# Mutating an antibody Fv against a Streptomyces LexA-type domain

The target is a Streptomyces protein annotated as containing a LexA repressor DNA-binding domain, and the sequence used here may be just one domain of it.

Target sequence: MLIPHRGDAADEGGLPGDYRKILAIVREADGPVQVRAVGERLGLDASVHGKLEPLRAKMTKLAAQGWLHKRGDGRFTARP

The binder is an antibody Fv of 225 residues, made of heavy (HC) and light (LC) variable domains.

Starting sequences: VH: QVQLQESGPGLVKPSQTLSLTCSFSGFSFTSSDIEIGWIRQPSGKGLEWLAYIDSDGDGFYNPSLKSRLTISKDTSKNQVSLKITSVTAADTAVYFCARKNDDYIDYWGQGTLVTVSS VL: DIQMTQSTSSLSASVGDRVTITCRASQRISDFLAWYQQKPGKAVKLLIYYASKLQSGVPSRFSGSGSGTDYTLTISSLQQEDFATYFCQQDLDSPPTFGQGTKLEIK

The two are predicted to dock like this:
Amino acid sequence: MLIPHRGDAADEGGLPGDYRKILAIVREADGPVQVRAVGERLGLDASVHGKLEPLRAKMTKLAAQGWLHKRGDGRFTARP
Amino acid sequence: QVQLQESGPGLVKPSQTLSLTCSFSGFSFTSSDIEIGWIRQPSGKGLEWLAYIDSDGDGFYNPSLKSRLTISKDTSKNQVSLKITSVTAADTAVYFCARKNDDYIDYWGQGTLVTVSS
Amino acid sequence: DIQMTQSTSSLSASVGDRVTITCRASQRISDFLAWYQQKPGKAVKLLIYYASKLQSGVPSRFSGSGSGTDYTLTISSLQQEDFATYFCQQDLDSPPTFGQGTKLEIK
């Protein structure tokens, strides 16, 4: 799914609803978060192998489009 | 126009399984933005979310109740069903079917009362 | 779980009054907040979503405001049909949770 680049959007309101919620969760976190932690807040069963891969793909796309920053340790932070 | 109608047993004995059905109309349950599910309200108490099911058939459950809940759908009948096992008096409530669109419930059913009584 | 608190359980007002109902989340919820109206014997009705957006078909006398943890539903000129219980709900974090409700009684 295509999402707008952060520089081209007026605010996060242009994001699809699932992407907007992911961004909000990362913004409200106390520090950098793992994909697993975001998944748990979304109600995903992170103990099932492969269940987190769609989420990981969305978070990677949010980082590629400037909404998140993916750290070298694989954790994510929100860009202001 | 979107409509949701609950159907339930009215009265259930303790330890039995409570089965609820939501019949829906006025929309196709195909969009990834739509979930259908169940919320309950015990007499004189607040609303409690139970479960949602998405168009792919994946269920999402309240963790405090997950071991007792099963949500399912029958696409051919436009129905979503909830089972609650091992009921007690604490499960006495009005049960609402709800349609979630993104992150808010845009349509609710009128609710059906289920009483758990010996 | 995110707890939602509506500090006022019951509120009395007269037709024509401006009424505010408050809702507080136990942590920041980034405007993932909705307001619902519940009347006995009727389906629950969505009023406000994303904290401030008015649902289609809802009278413009209803409005939502707030951010972070503190949110408000306002009825600018109360009508007799507004007698109901009002609930807030967060859906940032699973499980989605509701406030306990504020019953609005018309004098």

The site on the target is largely helical. One stretch presents basic R20 and K21, nonpolar A24 and I25, and acidic D18 and E28. Helical R41 and L42 lead into a loop at G43, L44 and D45, with K51 beyond it.

Binder residues are marked HC or LC and numbered sequentially along each chain, without an antibody numbering scheme. Binding has not been measured, and every structure and effect described here is a computed prediction. A script chooses the mutations and makes each mutant from the baseline, the best design up to that point.

1. LC Y50E, in CDR-L2, is expected to make little difference, and the starting design remains the baseline. The tyrosine lies against target R20, whereas the glutamate forms a salt bridge with it. Arginine can pair with either an aromatic ring or a carboxylate, and here the exchange looks roughly even.

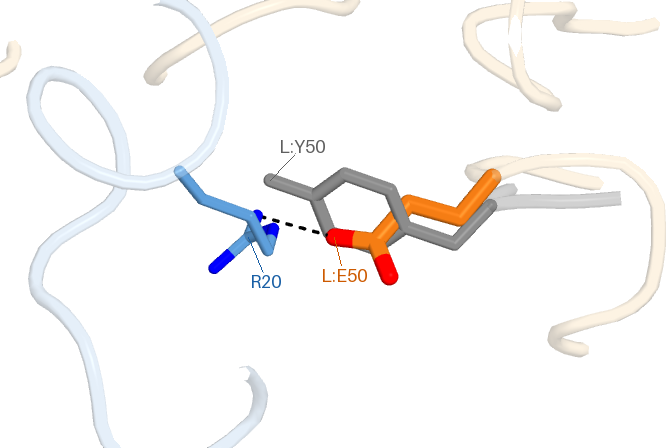
LC Y50E beside target R20, with the old side chain in gray, the new one in orange and the target in blue. Only one of the repeated predictions is pictured each time, with dashes for its possible hydrogen bonds; the text counts only contacts that most of the models share.

2. LC S30N+L92I is inferior by the score and is dropped. In the baseline, LC S30 of CDR-L1 hydrogen-bonds to target E28, while LC L92 of CDR-L3 covers target A24 and I25. The mutant cannot be placed reliably on the target, so its contacts are unknown. A longer polar side chain or a differently branched aliphatic one could each disturb a close fit.

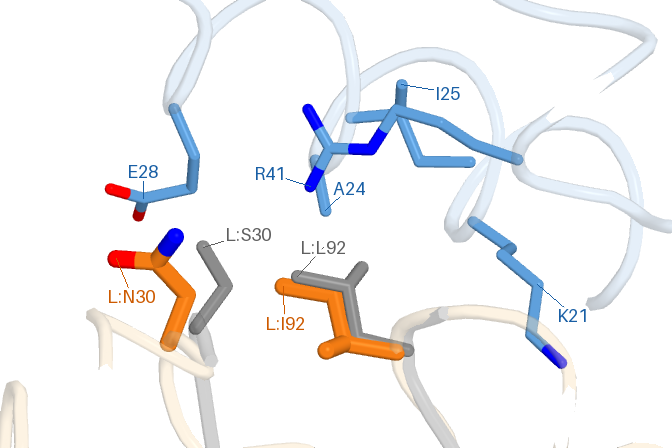
LC S30N+L92I superimposed on the baseline pose, with target K21, A24, I25, E28 and R41.

3. LC D93S is expected to help and becomes the baseline. This CDR-L3 aspartate rests against target R41 and makes a salt bridge with it; serine stays in contact and offers a hydrogen bond instead. The charge pair is apparently dispensable, perhaps because it does not repay the cost of stripping water from a carboxylate.

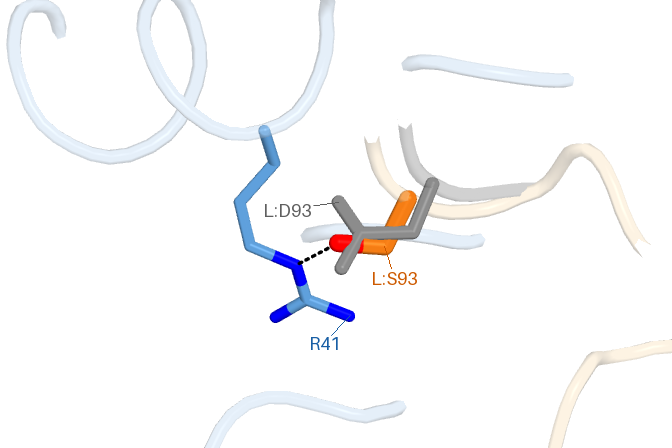
LC D93S next to target R41.

4. LC R28H is far inferior by the score, so the arginine stays. From CDR-L1, it lies along target E28 and forms a salt bridge, while histidine only grazes that residue. HC D33 also ends up near the like-charged target D18. Histidine is shorter and mostly neutral, which plausibly makes it a poor partner for the glutamate.

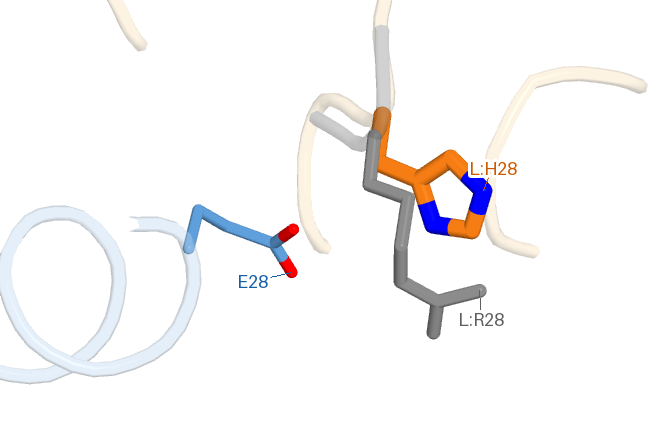
LC R28H and target E28.

5. HC F60H + LC L92D is expected to hurt badly and is discarded. HC F60, in CDR-H2, contacts target L44, and LC L92 touches target A24, I25 and E28 in this baseline. No dependable pose emerges for the mutant. Both mutations make a hydrophobic contact residue more polar, and the aspartate would also sit near an acid, so either could be responsible.

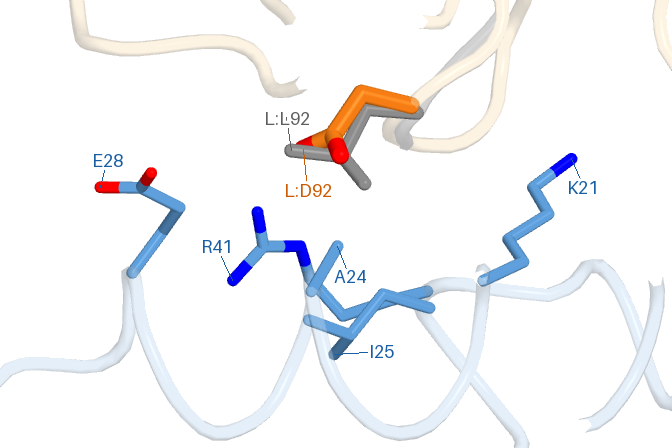
LC L92D overlaid on the baseline pose, among target K21, A24, I25, E28 and R41.

6. HC D103S, in CDR-H3, is superior by the score and is carried forward. A salt bridge to target K21 becomes a hydrogen bond, and LC F32 gains contact with target R20. LC D91 already supplies a countercharge for that lysine, so a second carboxylate may cost more than it contributes.

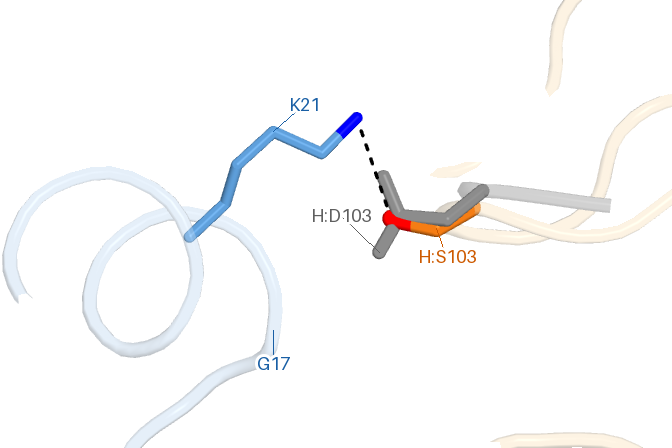
HC D103S with target G17 and K21.

7. LC S52N leaves the score about level and is not kept. Neither serine nor asparagine at this CDR-L2 position makes a persistent contact with the target, which fits the lack of effect.

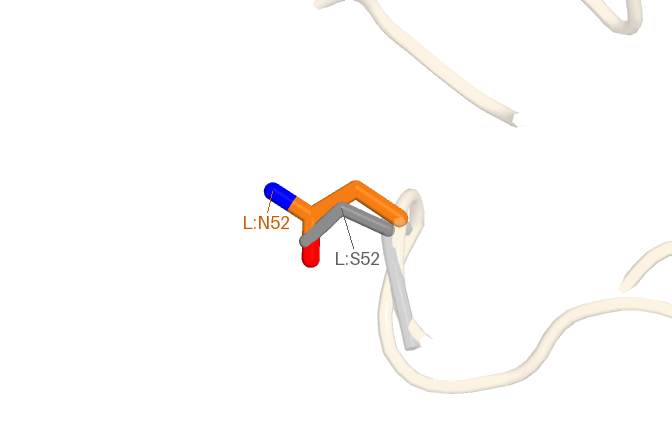
LC S52N, with no target residue near enough to draw.

8. HC K100Y + LC Y50R is expected to hurt, and the baseline stands. The CDR-H3 tyrosine removes a positive charge near target K21 but finds no lasting contact of its own. The LC arginine replaces ring packing on target R20 with a like charge. New contacts appear elsewhere: HC F60 with target G43, LC L92 with target E28, and a salt bridge from HC D102 to target R20. Repulsion between the arginines is a reasonable suspect, though neither mutation is tested alone.

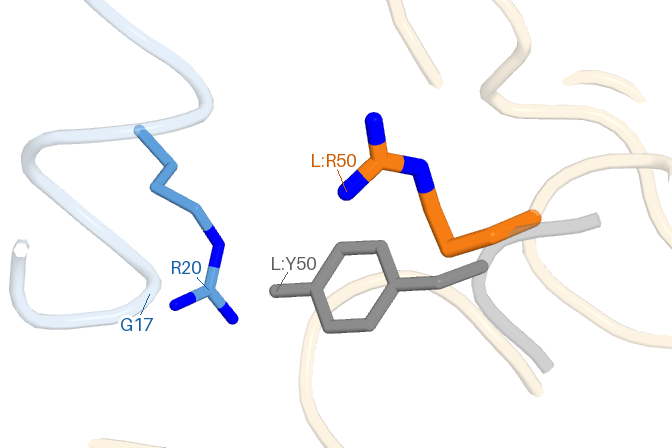
LC Y50R with target G17 and R20.

9. LC R28H+Y50F comes out inferior by the score and is set aside. Phenylalanine preserves the packing against target R20. This time the histidine touches target E28 and hydrogen-bonds to it, but the salt bridge is gone, and HC D33 again approaches target D18. Given mutant 4, loss of the arginine is the likelier cause.

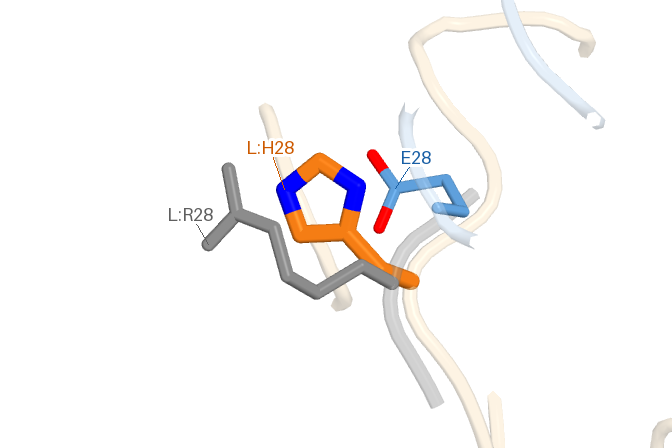
LC R28H beside target E28.

10. LC Y50D+L92I is expected to hurt and is not adopted. The aspartate trades packing on target R20 for a salt bridge, as glutamate does without penalty in mutant 1. Isoleucine keeps contact with target I25 but loses target A24. Both mutants containing LC L92I fall behind, suggesting that leucine's shape matters, although each carries a second mutation.

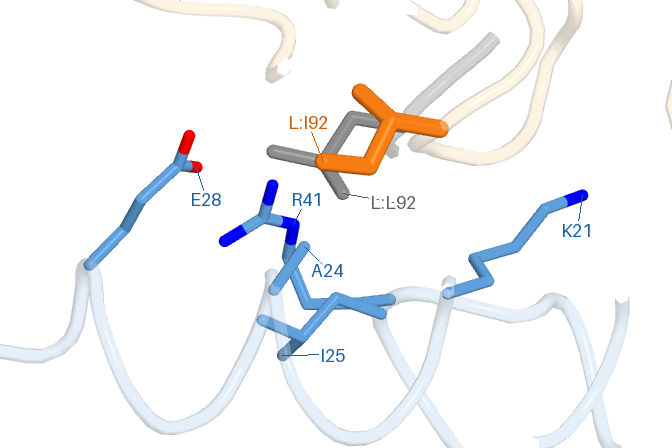
LC L92I among target K21, A24, I25, E28 and R41.

11. LC D91S+S93F+S94A is on a par with the baseline, which is retained. LC S91 loses the salt bridge to target K21 but keeps the backbone hydrogen bond. LC F93 leans on target R41 without serine's hydrogen bond. LC A94 preserves the main-chain pairing with target R41 and adds contact with target L42. Gains and losses may cancel, with the backbone bonds holding CDR-L3 in place through the side-chain changes.

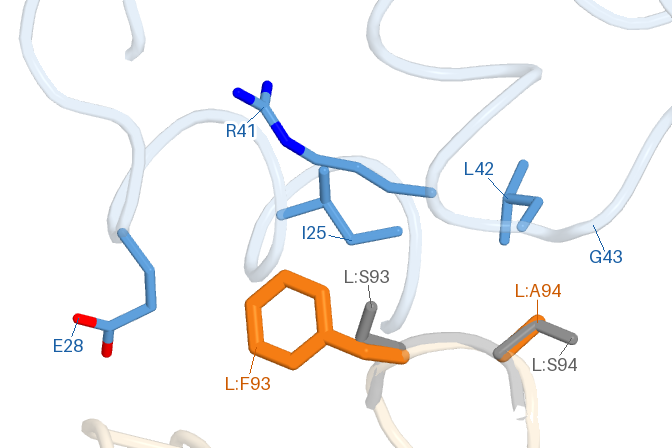
LC S93F+S94A with target I25, E28, R41, L42 and G43.

12. HC D58E is expected neither to help nor to hurt, so aspartate remains. Both acids reach from CDR-H2 to form a salt bridge with target K51. The longer glutamate also lies against the lysine, with no evident benefit.

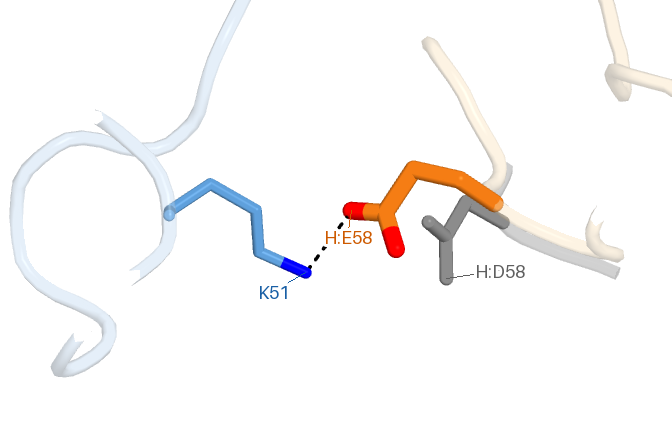
HC D58E next to target K51.

13. LC L92W is inferior by a wide margin and is rejected. Leucine fits against target A24 and I25, whereas the tryptophan mutant has no trustworthy placement. Here the effect belongs to this position alone. The indole is probably too bulky for the patch, so hydrophobicity by itself seems insufficient.

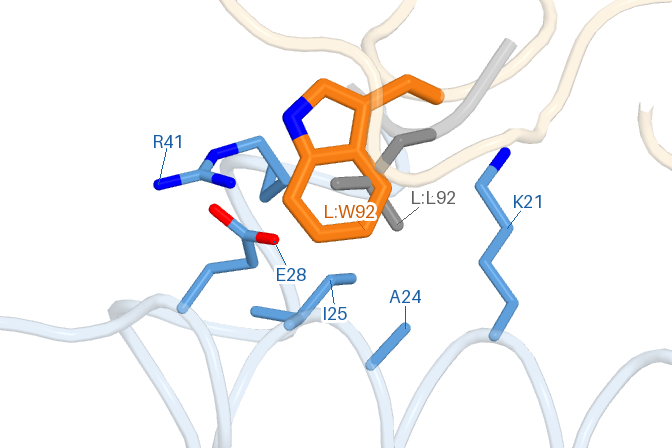
LC L92W superimposed on the baseline pose, with target K21, A24, I25, E28 and R41.

14. HC G59T+Y104F is expected to help, and both mutations enter the baseline. Neither position, in CDR-H2 and CDR-H3 respectively, engages the target consistently before or after, so contacts do not explain the gain. An effect on loop shape is conceivable, since threonine restricts the backbone more than glycine does, but neither mutation can be credited separately.

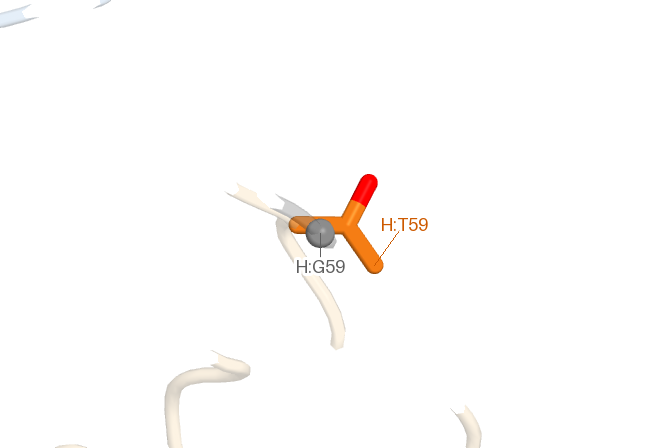
HC G59T, with no target residue within drawing distance.

15. HC S103D + LC S93L is expected to hurt severely and is dropped. The aspartate again presses against target K21, with a salt bridge in place of serine's hydrogen bond. Leucine gives up the hydrogen bond to target R41 while touching both it and target I25. LC Y50 also loses contact with target R20. The direction agrees with mutant 6 and casts suspicion on the aspartate, though this pair does not isolate it.

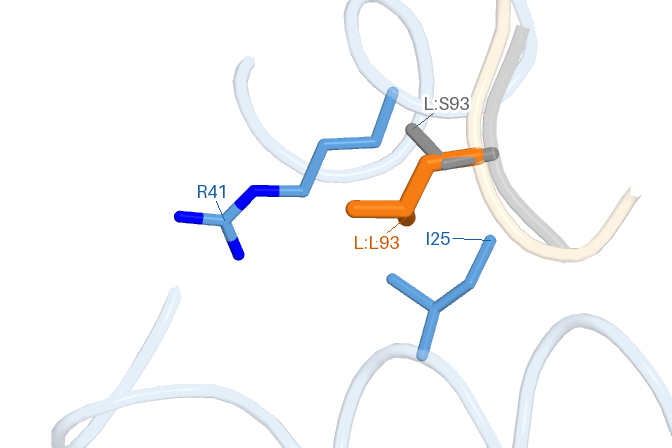
LC S93L with target I25 and R41.

16. HC F29L+E35Q+N101K is superior by the score and becomes the baseline. The first two positions are in CDR-H1 and the third is in CDR-H3; none holds a stable target contact in either form. Elsewhere, HC S103 loses its hydrogen bond to target K21, and LC K53 is no longer near the like-charged target R20. Relief of that repulsion or the more positive HC might contribute, but the contacts give no clear explanation.

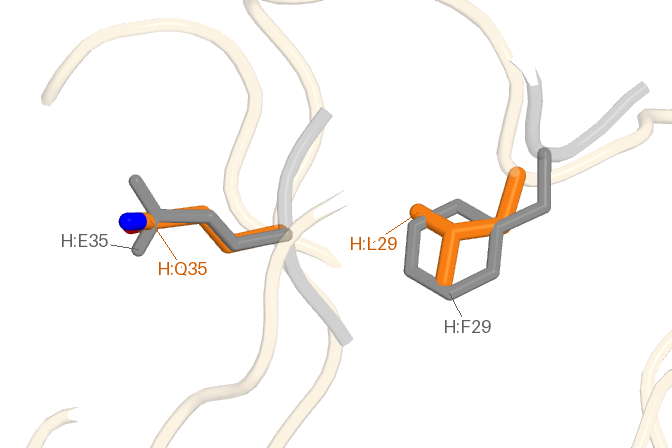
HC F29L+E35Q, with no target residue close enough to show.

17. HC L29F + LC S52N makes no appreciable difference to the score, and the baseline is unchanged. Neither position has a sustained target contact before or after. Since LC S52N is also neutral alone, the tolerated return of phenylalanine suggests that the gain in mutant 16 owes more to HC E35Q, HC N101K or both.

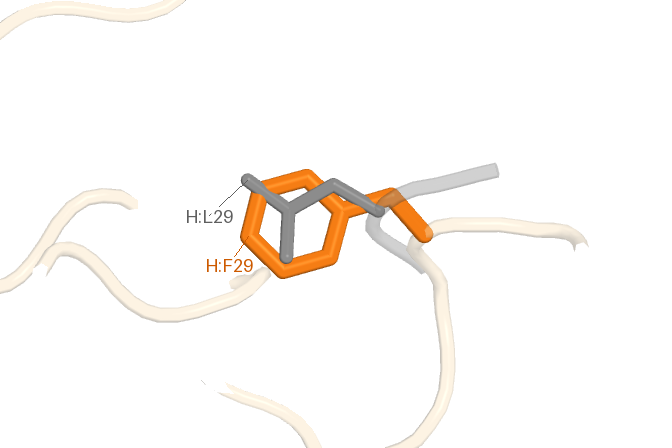
HC L29F, with no target residue in drawing range.

18. LC S93L is expected to be about neutral, so serine is kept. Leucine exchanges the hydrogen bond to target R41 for added packing on target I25, while still touching the arginine. That even trade points further toward HC S103D as the liability in mutant 15, with the caveat that the baselines differ.

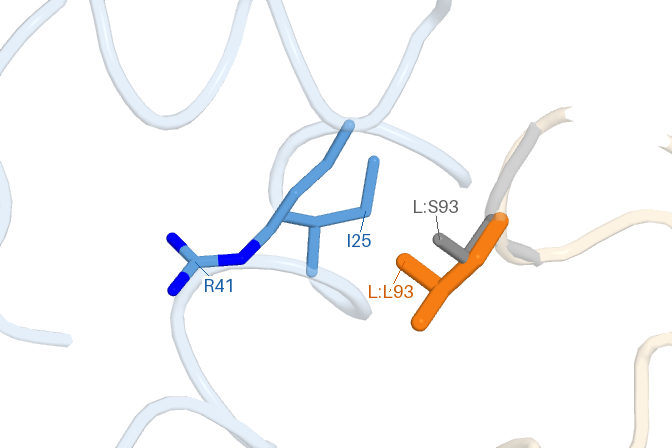
LC S93L beside target I25 and R41.

The best design overall is mutant 16, which carries HC F29L+E35Q+G59T+N101K+D103S+Y104F and LC D93S. It is far superior to the starting design by the score, and its interface is predicted with confidence.

Final sequences: VH: QVQLQESGPGLVKPSQTLSLTCSFSGFSLTSSDIQIGWIRQPSGKGLEWLAYIDSDGDTFYNPSLKSRLTISKDTSKNQVSLKITSVTAADTAVYFCARKKDSFIDYWGQGTLVTVSS VL: DIQMTQSTSSLSASVGDRVTITCRASQRISDFLAWYQQKPGKAVKLLIYYASKLQSGVPSRFSGSGSGTDYTLTISSLQQEDFATYFCQQDLSSPPTFGQGTKLEIK

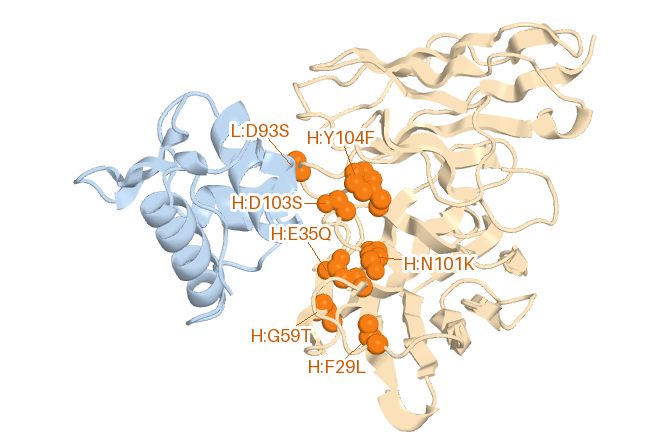
The whole final complex, with the target in pale blue, the binder in pale orange and side chains that differ from the start as orange spheres.

The predictions favor a binder that meets target A24 and I25 with leucine at LC 92 and target E28 with arginine at LC 28, alongside a hydrogen bond from LC S30. LC F32 spreads over target R20, K21 and A24, though it is never mutated. LC 50 can face target R20 with either tyrosine or glutamate. CDR-L3 adds backbone hydrogen bonds at LC 91 and LC 94, which survive the substitutions tried.

On the HC side, either acid at position 58 suits target K51. In the final model, HC F60 covers target G43 and L44, HC D102 touches target G17, and framework HC K66 pairs with target D45, although none of these three is tested in isolation.

Not every target charge calls for a countercharge. Serine is favored over aspartate at both HC 103 and LC 93, near target K21 and R41, and LC 93 also tolerates leucine. The HC mutations without direct contacts are favored as groups, for reasons that remain uncertain. The predictions argue most clearly against histidine at LC 28, tryptophan at LC 92 and aspartate at HC 103. On the weaker evidence of paired mutations, they also disfavor isoleucine or aspartate at LC 92 and an arginine at LC 50 facing target R20.